Mutating a nanobody against a papain-like amidase

The target is a permuted papain-like amidase of the YaeF/YiiX (C92) family from Chitinibacteraceae: MEGQVKRLSVKAGAAALMACACFLLYSVWTSRDDPSAEGALYQAIQQNSLPNGALIFRRGKGTEAGAVVIAERNGLWSHVGLIASGPHGVTVIHAVPAEEEGKPDVVKEDSLEYFLAKERATNAAVMRVKGVGEKEAETVVKAARRMIGMPFGIHPDAADAKGEIYCTTLVETAWKTAGIALTNQRDIINMPFVGGAYLLPDTLAASELLVPVSSKHTME

The starting binder is a 124-residue nanobody: QVQLQESGGGLEQAGDSLRLSCAASGLTVEYYSMGWFRQAPGKEREFVAYISATSRYIYYTNSVKGRFTISRDNAKNTVYLQMNSLKPEDTAVYYCARVIGLISASSILGAAYWGQGTQVTVSS

The site includes a target loop bearing Pro104 and Asp105, a stretch from Pro151 to Glu164 with His155 and several acidic residues, and a hydrophobic patch around Phe193, Val194 and Tyr198. Numbering runs sequentially along each chain, without an antibody scheme.

All structures and effects on binding are computed predictions, not measurements. Each variant is made from and compared with the template, the best design so far.

Would a variant with Tyr32 to Ser and Ile100 to Phe bind the target better or worse than the template? The binder's Tyr32, in CDR1, hydrogen-bonds to the target's Lys103 backbone and lies against Pro104 and Asp105; Ile100, in CDR3, touches target Thr63 and Pro97. Far worse, the prediction says. No reliable complex emerges, perhaps because serine is too short or phenylalanine too bulky.

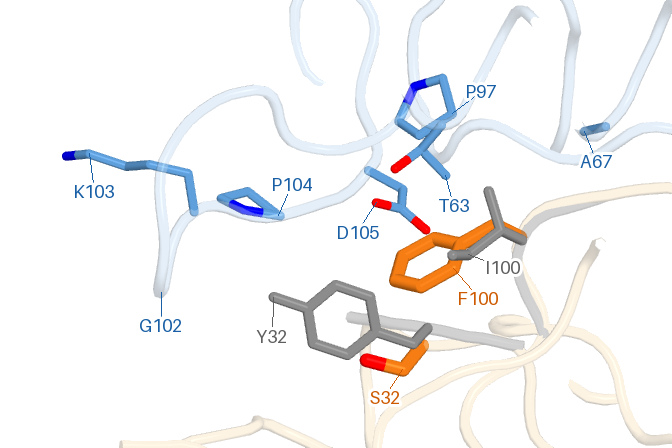
Tyr32 to Ser and Ile100 to Phe, overlaid on the template's pose near target Pro97, Pro104 and Asp105, with old side chains gray, new ones orange and target residues blue. In every panel, a dashed line is a polar contact in that particular model; only those that persist from model to model count as bonds in the text.

Is a variant with Tyr31 to Asp and Ala105 to Gly predicted to bind more strongly? Tyr31, in CDR1, rests on target Pro104, and Ala105, in CDR3, on target Phe193. No, it appears to bind much more weakly. Its placement is uncertain; both mutations remove nonpolar surface, and either could be responsible.

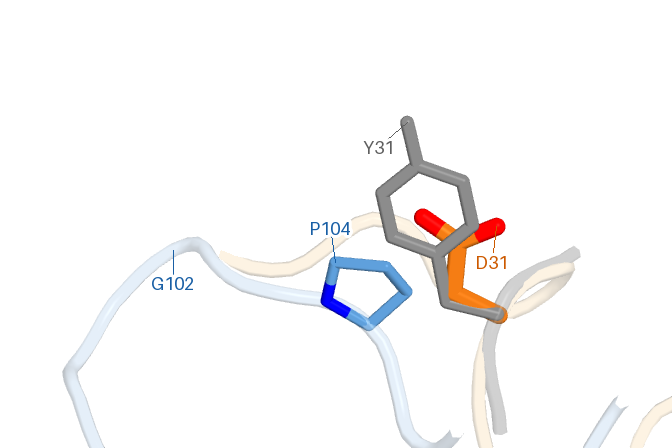
Tyr31 to Asp, beside target Gly102 and Pro104.

Could Tyr31 to Leu, replacing the ring on target Pro104, boost affinity? No, predicted binding falls. Leucine still reaches Pro104, but the binder's Arg56 loses its hydrogen bond to the target's Asp160 backbone. A flat aromatic face probably suits proline better than a branched chain does.

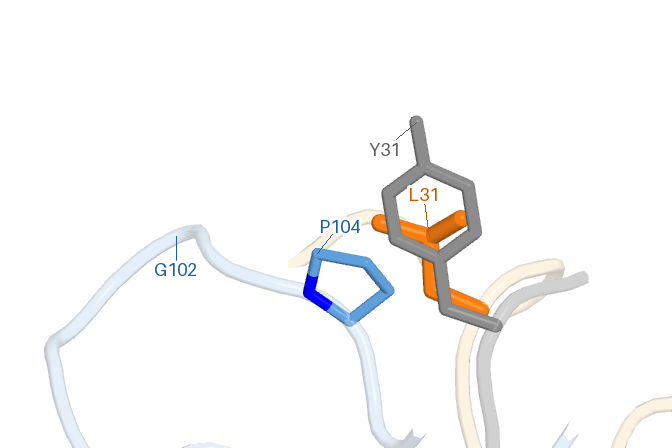
Tyr31 to Leu, beside target Gly102 and Pro104.

Would Thr54 to His with Tyr59 to Phe, both in CDR2, help or hurt? Thr54 touches target Pro151 and hydrogen-bonds to Glu164 through both backbone and side chain; Tyr59 hydrogen-bonds to target His155 and touches Val194. The pair is predicted to hurt greatly. No dependable pose results, possibly because each mutation removes a bonding hydroxyl.

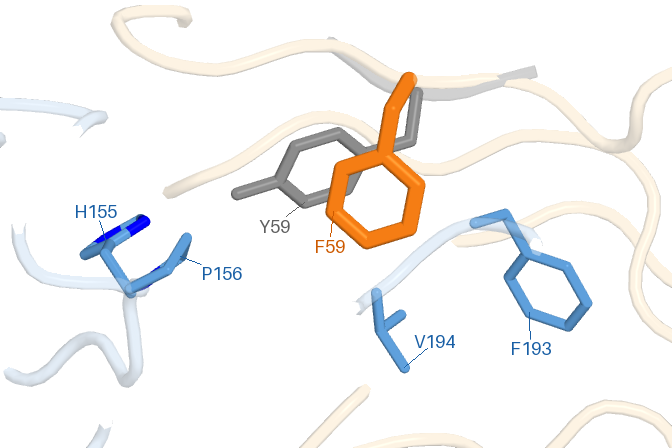
Tyr59 to Phe, near target His155, Phe193 and Val194.

Is Tyr31 to Leu with Tyr57 to Asn expected to strengthen binding? Tyr31 meets target Pro104, while Tyr57, in CDR2, lies against target His155 and Glu164. No, modelled binding is far weaker, with no settled pose. Leu31 alone costs less, so Asn57 probably adds harm, perhaps by offering His155 too little nonpolar surface.

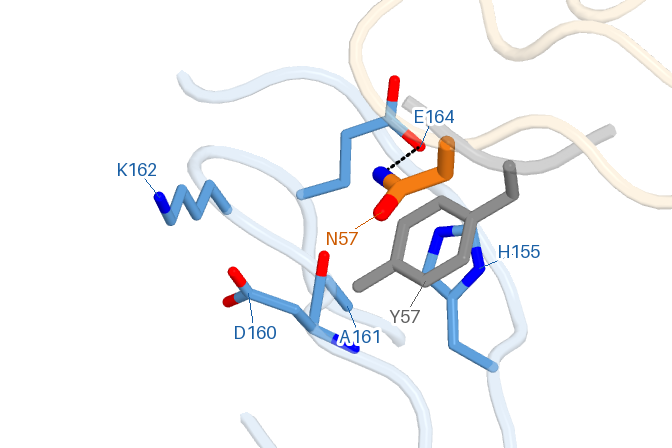
Tyr57 to Asn, near target His155, Ala161 and Glu164.

Could Tyr31 to Ile with Leu102 to Ile raise affinity? Tyr31 covers target Pro104, and Leu102, in CDR3, nestles among target Ile154, Met191 and Tyr198. No, computed binding drops sharply. The binder cannot be placed reliably; branching near the backbone may fit poorly at either position.

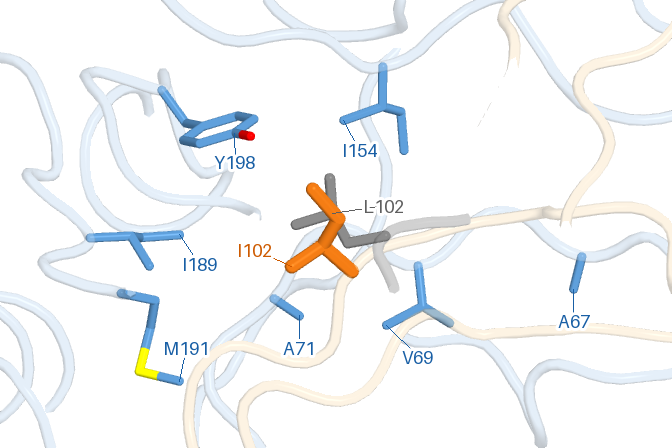
Leu102 to Ile, among target Ile154, Met191 and Tyr198.

Would the Tyr50 to Arg variant, which replaces a CDR2 ring that leans on target His155, bind better or worse? Worse than the template, by prediction. Arginine only grazes target Ile154. The binder's Tyr57 gains a hydrogen bond to the target's Lys162 backbone, but Arg56 loses its bond to the target's Asp160 backbone and Tyr59 leaves target Val194. A flexible, charged chain seems a poor substitute for the ring.

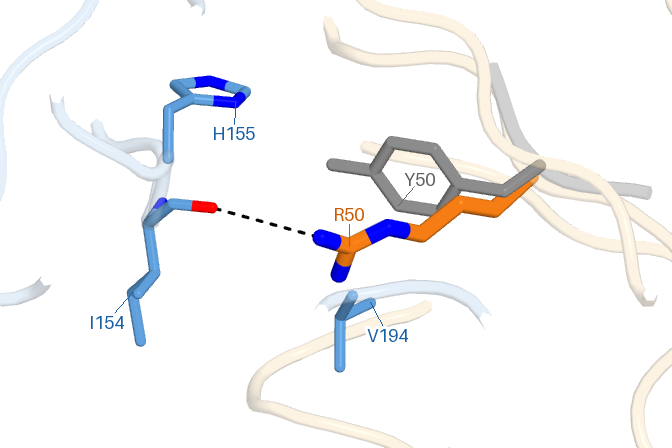
Tyr50 to Arg, near target Ile154, His155 and Val194.

Is Tyr31 to Asp alone, at the contact with target Pro104, predicted to bind more strongly? No, it appears far weaker, and no trustworthy pose forms. A short carboxylate presumably cannot cover proline. This mutation suffices to explain the earlier result with Ala105 to Gly, leaving glycine's effect unknown.

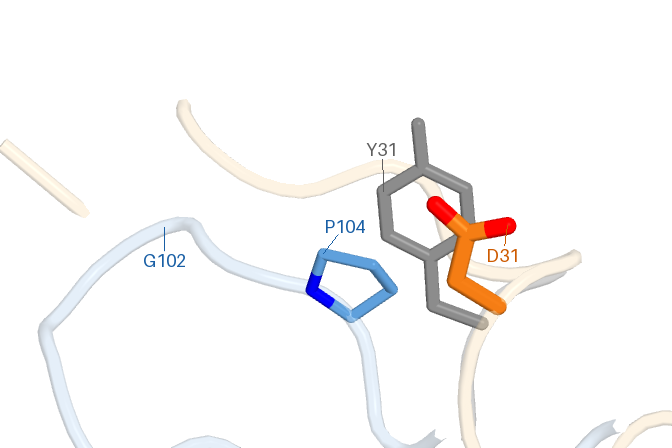
Tyr31 to Asp, with target Gly102 and Pro104.

Could Tyr57 to Val with Leu109 to Pro boost binding? Tyr57 contacts target His155 and Glu164, and Leu109, in CDR3, contacts target Ile70. Yes, predicted binding improves, and this variant becomes the template. Valine touches target His155 and Ala161, while proline has no lasting contact. The binder's Ala53 and Tyr113 gain contacts with target Pro151 and Glu101, respectively. Its Arg56 and Tyr59 lose hydrogen bonds to the target's Asp160 backbone and His155, and its Leu102 leaves target Ile154. Compact, nonpolar valine may let CDR2 settle better, though this variant cannot separate the two mutations.

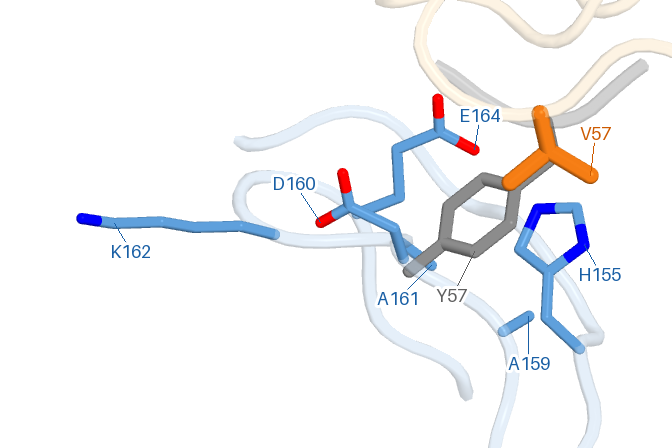
Tyr57 to Val, near target His155, Ala159 and Ala161.

Would the Glu30 to Arg variant bind the target better or worse than the template? The binder's Glu30, in CDR1, has no regular target partner. Better, according to the prediction, and Arg30 joins the template. It only brushes target Pro151, while the binder's Leu102 shifts from target Val194 to Tyr198. These contacts hardly explain the gain; a positive charge may suit the acidic site.

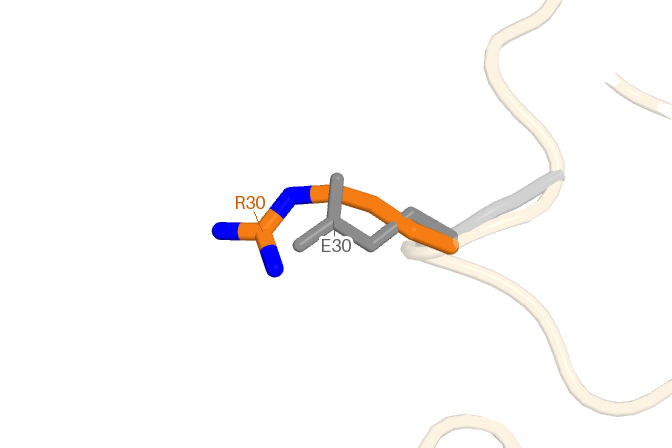
Glu30 to Arg, with no target residue close enough to draw.

Is Tyr32 to Phe with Val57 to Asp predicted to tighten binding? Tyr32 bonds to the target's Lys103 backbone and touches Pro104 and Asp105; Val57 meets target His155 and Ala161. No, binding appears far weaker, and the pose is unresolved. Losing the tyrosine hydroxyl, bringing a carboxylate near target Asp160 and Glu164, or both could be the cause.

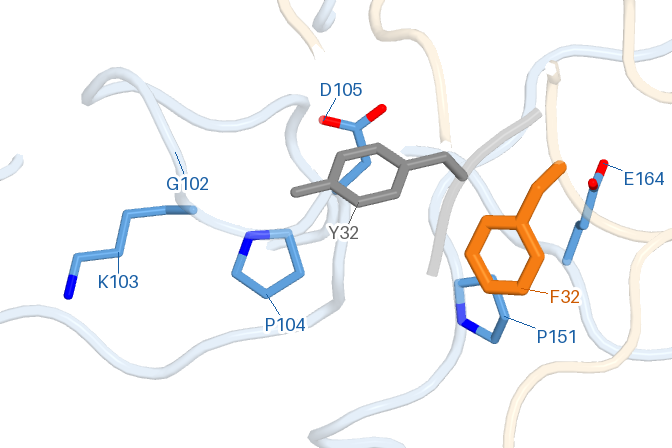
Tyr32 to Phe, near target Lys103, Pro104 and Asp105.

Could Pro109 to Leu, undoing a proline that has no stable target contact, boost affinity? No, predicted binding stays about level, so the template keeps proline. Leucine finds no steady partner either, although the binder's Ala105 gains contact with target Phe193. This suggests that Val57 supplies the gain in the earlier pair.

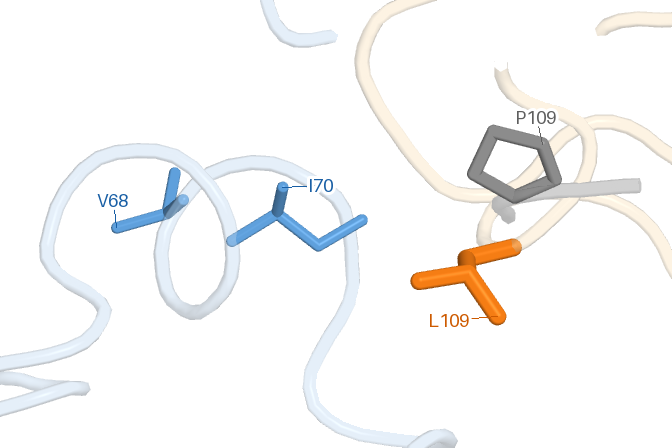
Pro109 to Leu, near target Val68 and Ile70.

Would the Thr54 to Tyr variant bind better or worse? In this template, threonine touches target Gly163 and Glu164, holding the latter with backbone and side-chain hydrogen bonds. Far worse, as modelled. No convincing complex forms, probably because a large ring cannot fit where the small hydroxyl reaches Glu164, which also agrees with the histidine variant.

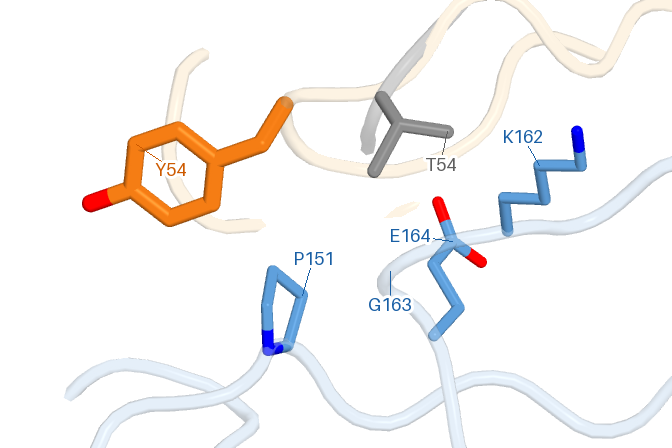
Thr54 to Tyr, near target Pro151, Gly163 and Glu164.

Is Tyr32 to Glu with Leu102 to Phe expected to bind more strongly? Tyr32 holds the target's Lys103 backbone, Pro104 and Asp105, and Leu102 rests on target Tyr198. No, predicted binding is much weaker, with no clear pose. Glutamate may repel Asp105, or phenylalanine may crowd the hydrophobic patch.

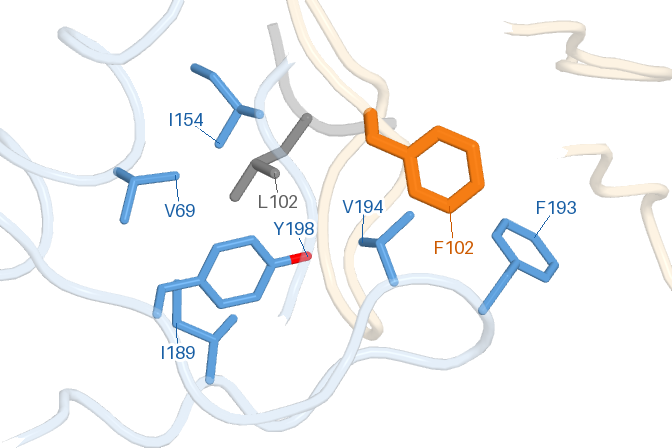
Leu102 to Phe, overlaid on the template's pose near target Ile154, Val194 and Tyr198.

Could Tyr31 to Phe with Tyr113 to Asn raise affinity? Tyr31 now touches target Pro104 and Val106, and Tyr113, in CDR3, touches target Glu101. Yes, computed binding improves, and both enter the template. Phenylalanine stays on Pro104, while asparagine makes no persistent contact. The binder's Tyr50 gains a hydrogen bond to target His155, and Leu102 moves from target Tyr198 to Val194. Position 31 seems to need the ring more than the hydroxyl, but neither mutation can be credited alone.

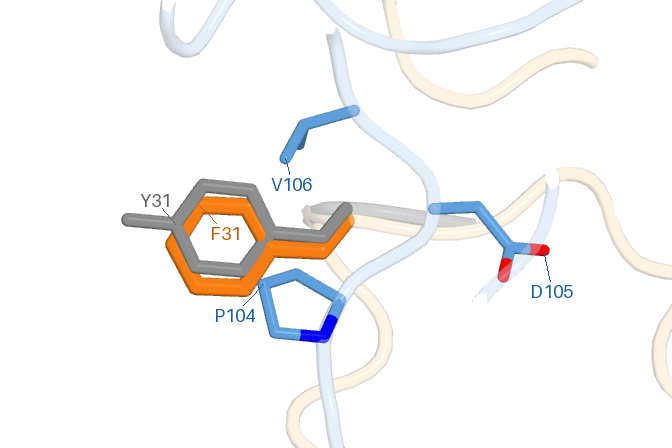
Tyr31 to Phe, beside target Pro104, Asp105 and Val106.

The best design carries Glu30 to Arg, Tyr31 to Phe, Tyr57 to Val, Leu109 to Pro and Tyr113 to Asn. Its interface is confidently modelled, and it is predicted to bind far better than the start: QVQLQESGGGLEQAGDSLRLSCAASGLTVRFYSMGWFRQAPGKEREFVAYISATSRVIYYTNSVKGRFTISRDNAKNTVYLQMNSLKPEDTAVYYCARVIGLISASSIPGAANWGQGTQVTVSS

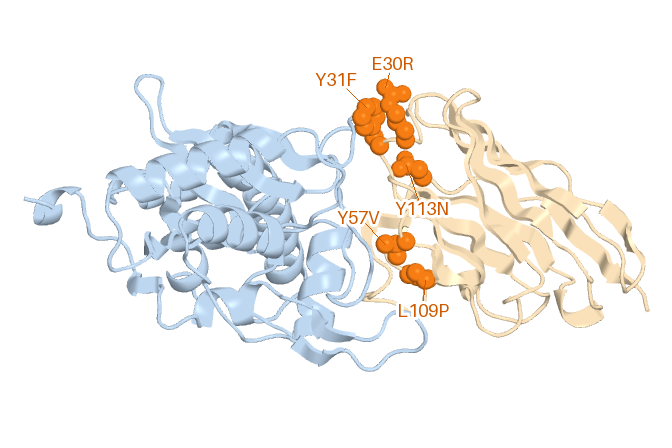
The final complex, with the target pale blue, the binder pale orange and the mutated side chains as orange spheres.

What does this target want from a binder? The predictions favor an aromatic ring at binder position 31 against target Pro104, tyrosine at 50 against target His155, and a small hydrogen-bonding residue at 54, where threonine joins Ser52 and the Ala53 backbone around target Glu164. They also favor arginine over glutamate at 30 and, probably, compact nonpolar valine at 57. The best design retains Tyr32 bonded to the target's backbone, salt bridges from Arg56 and Arg98 to target Asp160 and Asp105, and aliphatic Ile100, Leu102 and Ile103 against target Pro97, Val194 and Tyr198. Position 109 accepts leucine or proline.

The predictions disfavor leucine or aspartate at 31, arginine at 50 and a bulky ring at 54. Replacing Tyr32, Ile100 or Leu102, or putting asparagine or aspartate at 57, also looks risky, though that evidence comes only from paired mutations.